Client: The target is an N-acetyltransferase from Acetobacteraceae: MAVIRLADRSDDPGVVGVMTLAFANVPACRFMFPDPVQYLTFFPDFVRLYGGLAFDHGGAHVIAGNGGAAMWLPPDVHPDDAALDHLIERGVAPVARSEVFAVLSAMASHHPQEPHWFLPLIGIDPRQQGQVHGMALMTHGLQACDRDGRAAHLDSSHPDNVPFYERLGFELLTTIEIGGHPPTFPMRRRPR

The starting minibinder is: MEWEDLEVDGITRELFERAMKRFMKVSKIEDVERKIKEAGGKDEELKKELEKLEKELEEFDKQ

Predicted structure:
């Protein structure tokens, strides 16, 4: 049984650690940071910049023993775009930068226009039963969406995860395919 | 050796080391996958190497 609790800033090393472990095989992450020194240097900062406001807004959830984490941003809370741009300029090779920027921009353009919850990052320790722990984290986080009557948005990084999110009520909006960047899969769950 | 000298700052050390090892195993798999594609999918030695590496990653993830 997965035990889920609210995470605070003291959980940052564990949350960033499990995300860095879980995302090592994610195609978009491999595209951004194909070299191991590059990935281990910059991806932790990407996690903090893309999802770290979840700690400040009651949206960060952890499974005990660093088994997994989810970083939810409530309506009207957005990552710091300038800080993310700066990270991409420092951490992504020049030849890949424009495609990474274009994909991030395209992903952002598919967010609902109404107030909604956003899930920038969810990661499960590969040692765990990923769909069981992923279902537990998603079900837990979606309680806030349902309590508030709000939509939820995410961008799946792999087509194999689309059916999992569909079982939770998410609908695939499109497939984003730009240049040599791996495809990404923006998905929306309507208010309940 | 360069990645071995990387300072772990603000990340749980155990998770960082596992992430590093996992990343390296995935990288080897991708290298072999690329070589198989370049060989038109016909190199049986590379296919056996890929199966070995995939099993190693699976076993690593069970630890």
């Amino acid at each position: 049984m997965a035990v889920i609790r609210l995470a605070d800033r003291s959980d940052d090393p564990g949350v960033v650690g499990v995300m860095t472990l879980a995302f090592a095989n994610v195609p978009a992450c491999r595209f951004m940071f194909p070299d191991p020194v590059q990935y281990l240097t910059f991806f932790p900062d990407f996690v903090r910049l893309y999802g770290g406001l979840a700690f400040d807004h009651g949206g960060a959830h952890v499974i005990a023993g660093n088994g997994g984490a989810a970083m939810w941003l409530p309506p009207d809370v957005h990552p710091d775009d300038a800080a993310l741009d700066h990270l991409i300029e420092r951490g992504v090779a020049p030849v890949a930068r424009s495609e990474v920027f274009a994909v991030l921009s395209a992903m952002a353009s598919h967010h609902p226009q109404e107030p909604h919850w956003f899930l920038p990052l969810i990661g499960i320790d590969p040692r765990q039963q990923g769909q069981v722990h992923g279902m537990a984290l998603m079900t837990h986080g979606l309680q806030a969406c349902d309590r508030d009557g709000r939509a939820a948005h995410l961008d799946s990084s792999h087509p194999d995860n689309v059916p999992f999110y569909e079982r939770l009520g998410f609908e695939l909006l499109t497939t984003i395919e730009i240049g040599g960047h791996p495809p990404t899969f923006p998905m929306r769950r309507r208010p309940r | 050796m360069e990645w071995e000298d990387l300072e772990v700052d603000g990340i749980t050390r155990e998770l960082f080391e596992r992430a590093m090892k996992r990343f390296m195993k995935v990288s080897k798999i991708e290298d072999v996958e690329r070589k198989i594609k370049e060989a038109g999918g016909k190199d049986e030695e590379l296919k056996k190497e890929l199966e070995k590496l995939e099993k190693e990653l699976e076993e690593f993830d069970k630890q």

Consultant: The structures and binding effects here, however plausible, are computed rather than measured.

Client: Categorise the first step, binder swaps Val26→Pro and Glu30→Gln: affinity-enhancing, affinity-reducing or affinity-neutral?

Consultant: Strongly affinity-reducing, by prediction. Binder position 30 loses its salt bridge to target Arg30, and position 26 loses contact with target Asn25. Proline may also distort the binder's first helix, so either swap could be responsible. The starting design remains the running best.

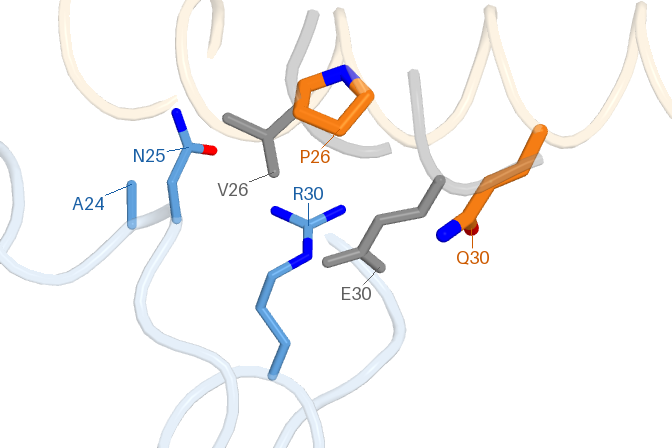
Val26→Pro and Glu30→Gln near target Asn25 and Arg30, with old side chains gray, new ones orange and target residues blue. Only one of the repeated predictions is pictured each time, with dashes for its possible hydrogen bonds; some don't hold up in repeat predictions, and the text doesn't count them.

Client: Which binds more tightly, the Glu14→Tyr and Lys62→Gln variant or the running best?

Consultant: The running best, by a wide predicted margin. Both original residues only graze target Arg127, which hardly explains the drop, and the variant cannot be placed reliably on the target.

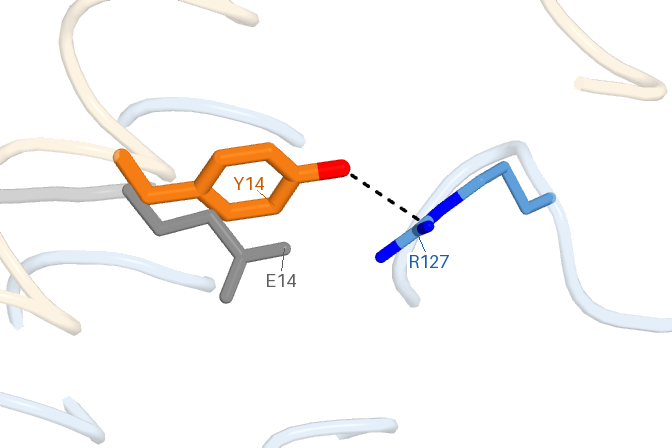
Glu14→Tyr near target Arg127.

Client: Ile11→Met with Phe23→Tyr would impair recognition of the target. True?

Consultant: Not true; recognition is predicted to improve. On the binder's first helix, Tyr23 keeps the ring against target Ala24, Arg30, Asp35, Pro36 and Tyr39, and adds a hydrogen bond to the backbone of target Phe33. Binder loop position 11 trades target Val16 and Pro44 for Gly65. The new hydroxyl plausibly helps, though the swaps aren't separated. Both carry forward into the running best.

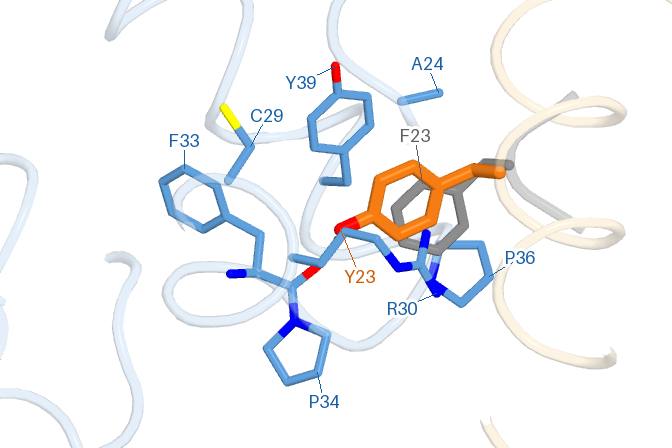
Phe23→Tyr among target Ala24, Arg30, Phe33, Pro36 and Tyr39.

Client: How would Arg18→Glu with Tyr23→Trp change the interaction?

Consultant: It would weaken it greatly, as modelled. Binder Glu18 replaces a like-charge pairing with a salt bridge to target Arg127. Tryptophan covers much the same patch as tyrosine but loses the bond to target Phe33. An attractive new charge pair is no guarantee of improvement.

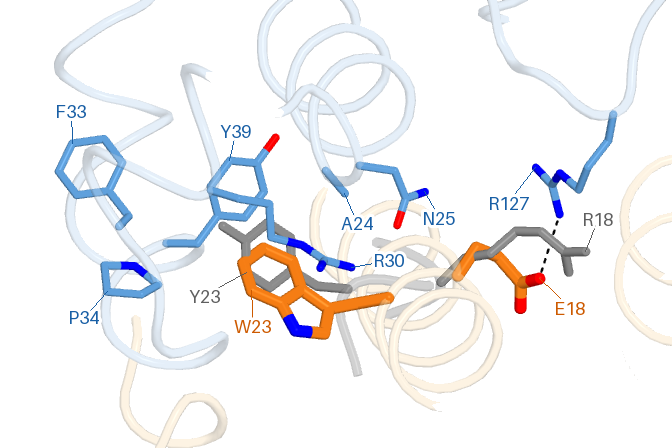
Tyr23→Trp and Arg18→Glu with target Arg30, Phe33, Tyr39 and Arg127.

Client: What would you expect Phe16→Tyr with Met20→Tyr to do to binding strength, if anything?

Consultant: Probably nothing, the predictions suggest. On the binder's first helix, position 16 keeps target Gly17 but exchanges Val16 and Thr20 for Pro44. Position 20 keeps target Pro36 and Leu40 while losing Val37. Gains and losses may cancel, and neither swap is adopted at this step.

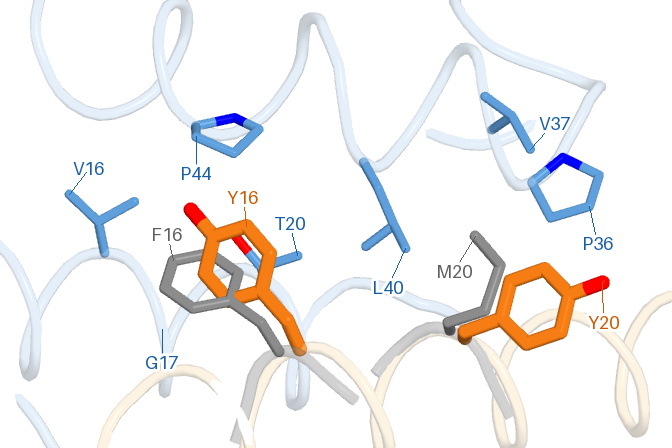
Phe16→Tyr and Met20→Tyr near target Gly17, Pro36, Leu40 and Pro44.

Client: Briefly, how does Met1→Leu with Ala19→Trp fare against the running best?

Consultant: It is predicted to fare far worse. Binder Met1 originally touches target Leu40, and Ala19 sits against target Thr20 and Leu21. The variant has no dependable binding arrangement, perhaps because tryptophan cannot fit where alanine does.

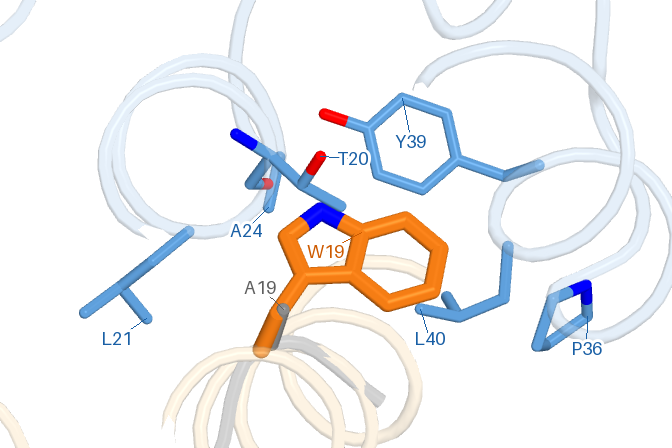
Ala19→Trp, overlaid on the earlier pose, near target Thr20 and Leu21.

Client: Is Leu15→Glu with Tyr23→Ala affinity-enhancing, reducing or neutral?

Consultant: Sharply affinity-reducing in the predictions, with no trustworthy placement. Binder Leu15 normally lies against target Gly17, Val18 and Asn66, where burying a charge could be costly. Alanine at 23 removes both the ring and its hydrogen-bonding hydroxyl.

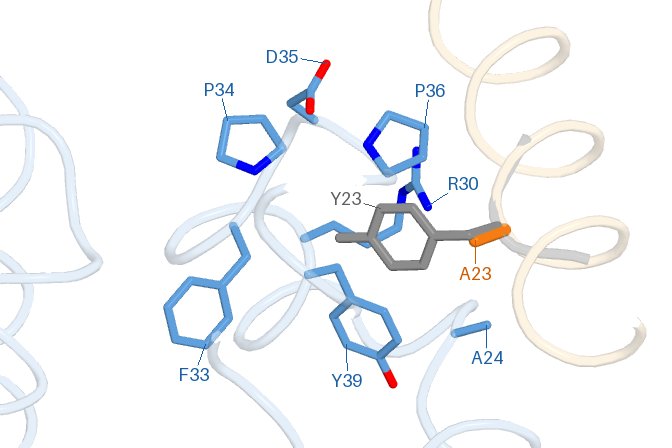
Tyr23→Ala, overlaid on the earlier pose, near target Arg30, Phe33 and Tyr39.

Client: Compare Trp3→Leu plus Arg18→Ile with the running best: which holds tighter?

Consultant: The running best is expected to, by far. Its Trp3 only brushes target Leu40, while its Arg18 rests against target Leu21 and Arg127. Short, branched isoleucine may not reproduce that reach, but the variant's placement is too uncertain to tell.

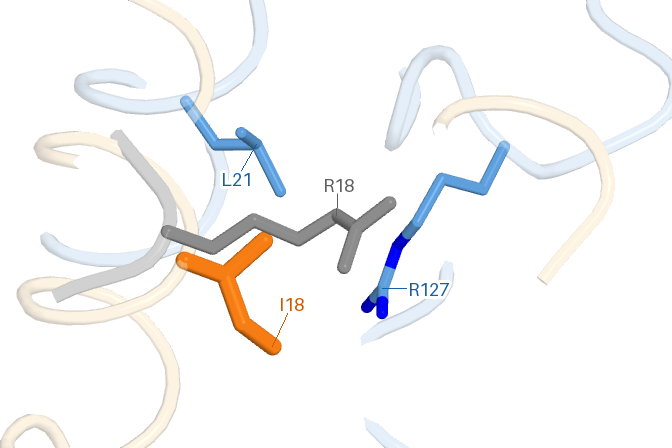
Arg18→Ile beside target Leu21 and Arg127.

Client: Arg18→Glu with Asp61→Gly would impair recognition. True?

Consultant: True, predicted recognition is badly impaired. Binder Glu18 still touches target Leu21 and Arg127, without forming a salt bridge. On the second helix, Gly61 loses most contact with target Pro126, and binder Arg22 loses its hydrogen bonds to the target backbone. These losses may outweigh any relief of charge repulsion.

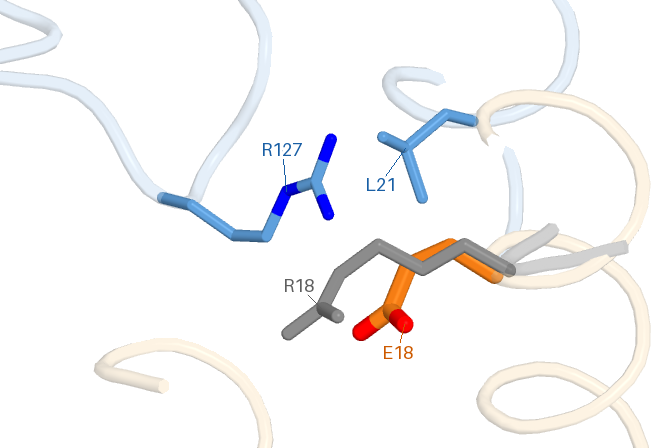
Arg18→Glu beside target Leu21 and Arg127.

Client: How would Glu14→Met with Arg18→Glu change the interaction?

Consultant: It is predicted to weaken it severely. Binder Glu18 gains a salt bridge to target Arg127, but the one Glu14 makes in the running best disappears. Position 18 also leaves target Leu21, and the binder shifts. Glutamate at 18 accompanies a large drop in three different pairings, which casts suspicion on it.

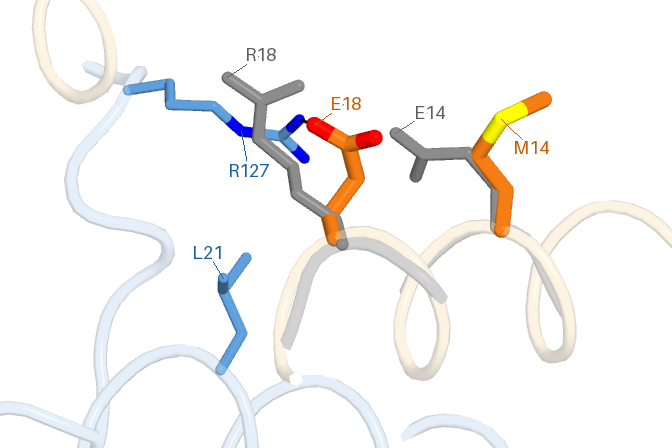
Arg18→Glu and Glu14→Met near target Leu21 and Arg127.

Client: What should Leu6→Val with Tyr23→Ser do to binding strength?

Consultant: Probably weaken it a great deal, as computed. Neither residue at binder position 6 has a lasting target contact here. Ser23 retains only target Pro36 from tyrosine's broad patch, and binder Ser27 loses its hydrogen bond to target Arg30. The missing ring is the likelier cause.

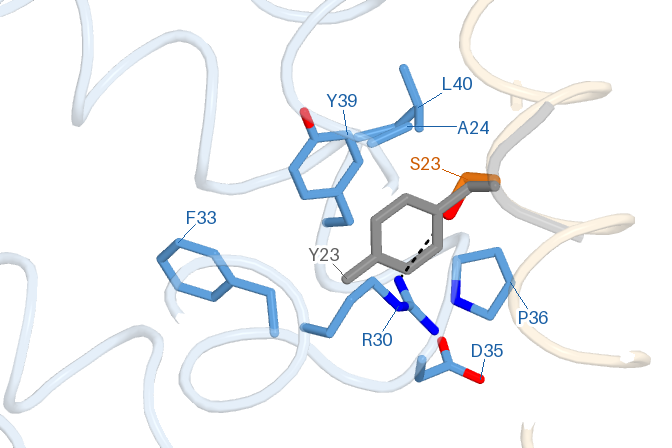
Tyr23→Ser near target Arg30, Phe33, Pro36 and Tyr39.

Client: How does the Phe16→Lys and Tyr23→Ser variant fare?

Consultant: Far worse, by prediction, and without a credible docked structure. Besides removing the ring at 23, this step puts a charge where binder Phe16 meets target Val16, Gly17 and Thr20, an uncharged surface unlikely to suit lysine.

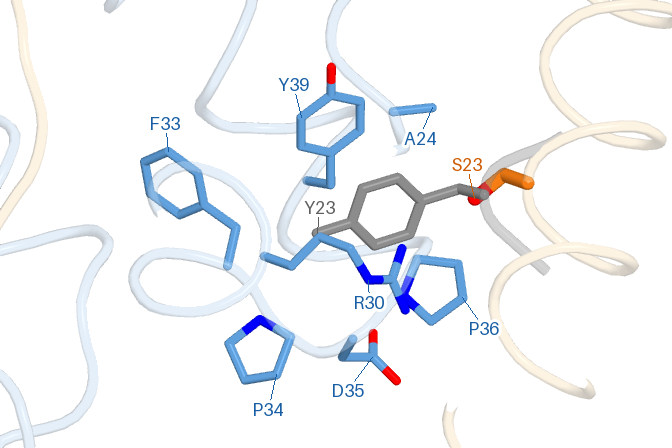
Tyr23→Ser, overlaid on the earlier pose, near target Arg30, Pro36 and Tyr39.

Client: How would you categorise Glu14→Asp with Ala19→Leu?

Consultant: Heavily affinity-reducing, as modelled, with the new contacts unresolved. Shorter aspartate may miss the salt bridge to target Arg127, while leucine may crowd target Thr20 and Leu21.

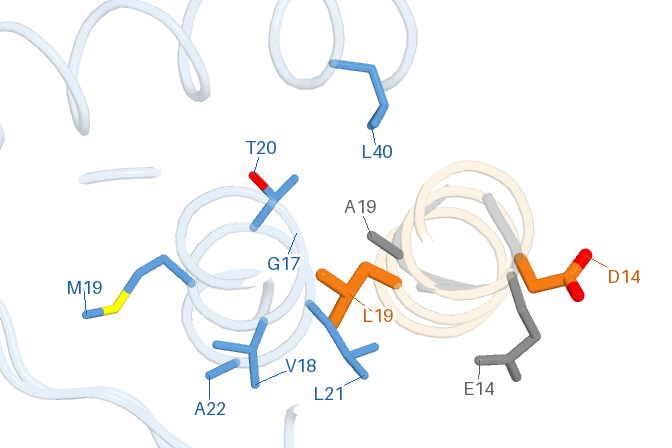
Ala19→Leu and Glu14→Asp, overlaid on the earlier pose, near target Thr20 and Leu21.

Client: Which binds more tightly, Glu14→Thr with Tyr23→His or the running best?

Consultant: The running best, with a large predicted lead. The variant finds no convincing position. Threonine cannot form the salt bridge to target Arg127, and histidine's smaller, more polar ring probably cannot match tyrosine's packing or its reach to target Phe33.

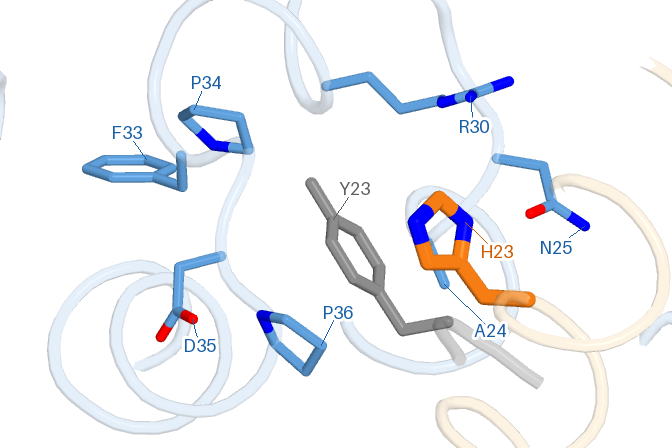
Tyr23→His near target Ala24, Arg30, Phe33 and Pro36.

Client: Phe16→Tyr with Arg18→His would impair recognition. True?

Consultant: True, modelled recognition is impaired. Binder Tyr16 gains a hydrogen bond to the backbone of target Gly17, but His18 lets go of target Leu21 and Arg127. The binder also docks differently, making blame hard to assign.

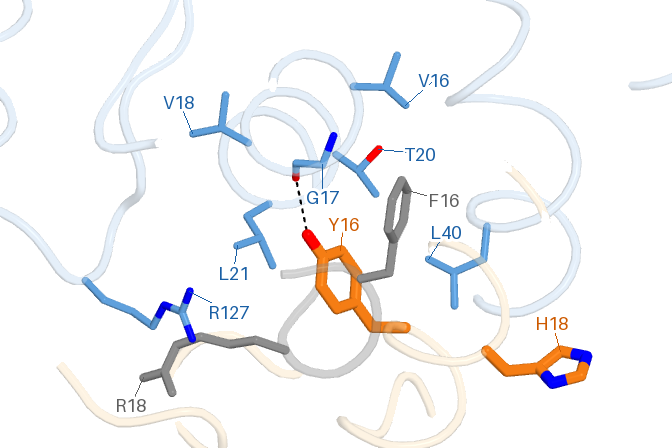
Phe16→Tyr and Arg18→His near target Gly17, Leu21 and Arg127.

Client: How would Phe16→Ile with Met20→Tyr change the interaction?

Consultant: It is predicted to strengthen it. Binder Ile16 gives up target Val16, Gly17 and Thr20 and just skims Leu40, while Tyr20 lies against target Pro36 and Leu40. The binder shifts, bringing its loop residues Leu6 and Val8 onto target Leu40, with Val8 also reaching Pro44.

Since Tyr20 paired with Tyr16 makes little difference, isoleucine is the better partner, perhaps because its smaller size lets the loop settle. Both swaps join the running best.

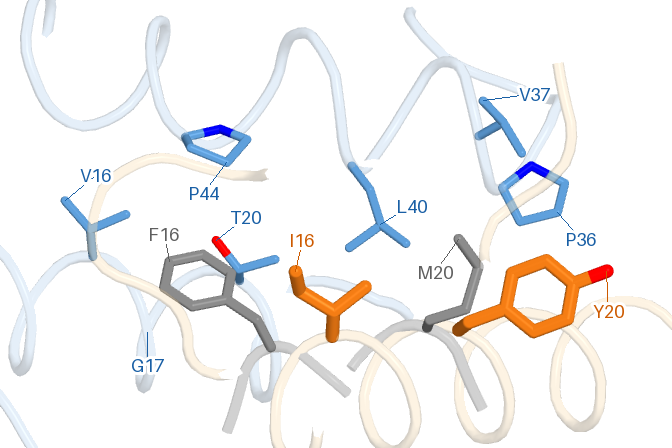
Met20→Tyr and Phe16→Ile near target Val16, Pro36, Leu40 and Pro44.

Client: What do you expect from Ala19→Val with Tyr23→Gly?

Consultant: Probably much weaker binding, going by the predictions. Glycine gives up tyrosine's packing and its hydrogen bonds to the backbone of target Phe33 and Pro34, leaving only a faint touch on Arg30. Binder Val19, like alanine, makes only light contact, and the binder moves. Losing the ring again looks costly.

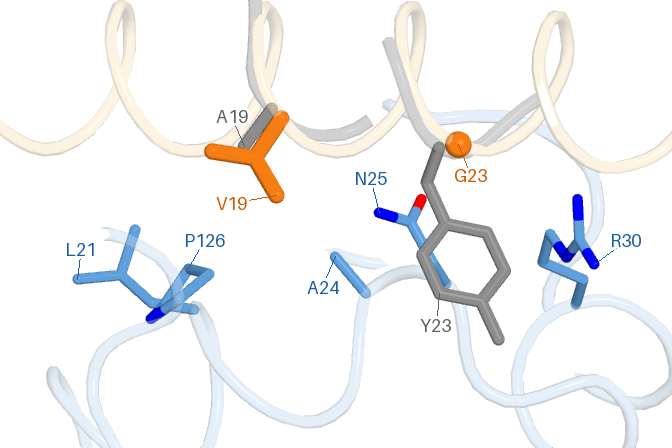
Tyr23→Gly and Ala19→Val, with the old binder overlaid on the new pose, near target Leu21, Ala24 and Arg30.

Client: How does Leu6→Ile with Ser27→Gln fare against the running best?

Consultant: Far worse, as computed. Binder Gln27 touches target Arg30 and Pro36 and bonds to the Pro34 backbone, but loses serine's hydrogen bond to Arg30. The binder shifts, and its Ile6, Val8 and Asp9 lose their contacts with target Leu40, Pro44 and Arg48. Either swap might unseat that loop.

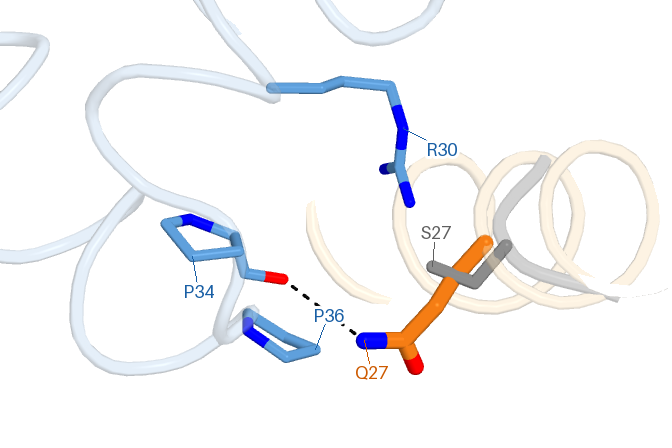
Ser27→Gln near target Arg30, Pro34 and Pro36.

Client: Which design is best overall?

Consultant: The one carrying Ile11→Met, Phe16→Ile, Met20→Tyr and Phe23→Tyr, predicted to be far better than the start, with a confidently modelled interface: MEWEDLEVDGMTRELIERAYKRYMKVSKIEDVERKIKEAGGKDEELKKELEKLEKELEEFDKQ

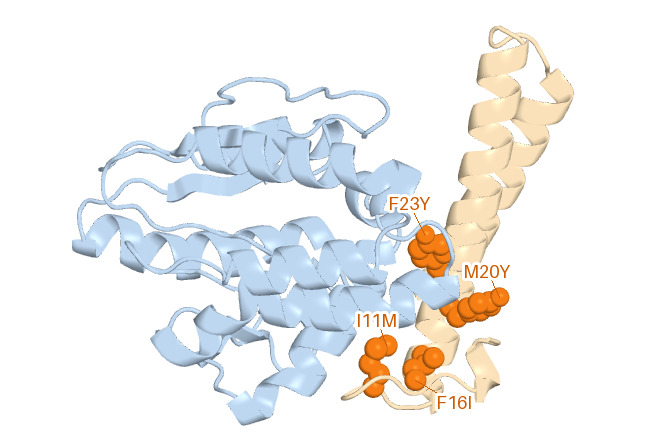
The whole final complex, with target pale blue, binder pale orange and side chains that differ from the start as orange spheres.

Client: What does this target want from a binder?

Consultant: The predictions favor tyrosine at binder position 23, with its ring among target Ala24, Arg30, Pro36 and Tyr39 and its hydroxyl bonded to the backbone. Around target Arg30, they favor the binder's nonpolar Val26, small polar Ser27 and acidic Glu30. Binder Leu6, Val8 and Tyr20 cover the hydrophobic surface around target Leu40, with isoleucine preferred to tyrosine at 16. Binder Leu15 and the long side chains of Arg18 and Arg22 engage target Leu21, while binder Asp61 meets target Pro126.

They disfavor replacing binder Tyr23 or Arg18, enlarging Ala19 or Ser27, losing Glu14, adding charge at 15 or 16, and putting proline at 26. Because the swaps come in pairs, each of these cautions about a single position remains an inference.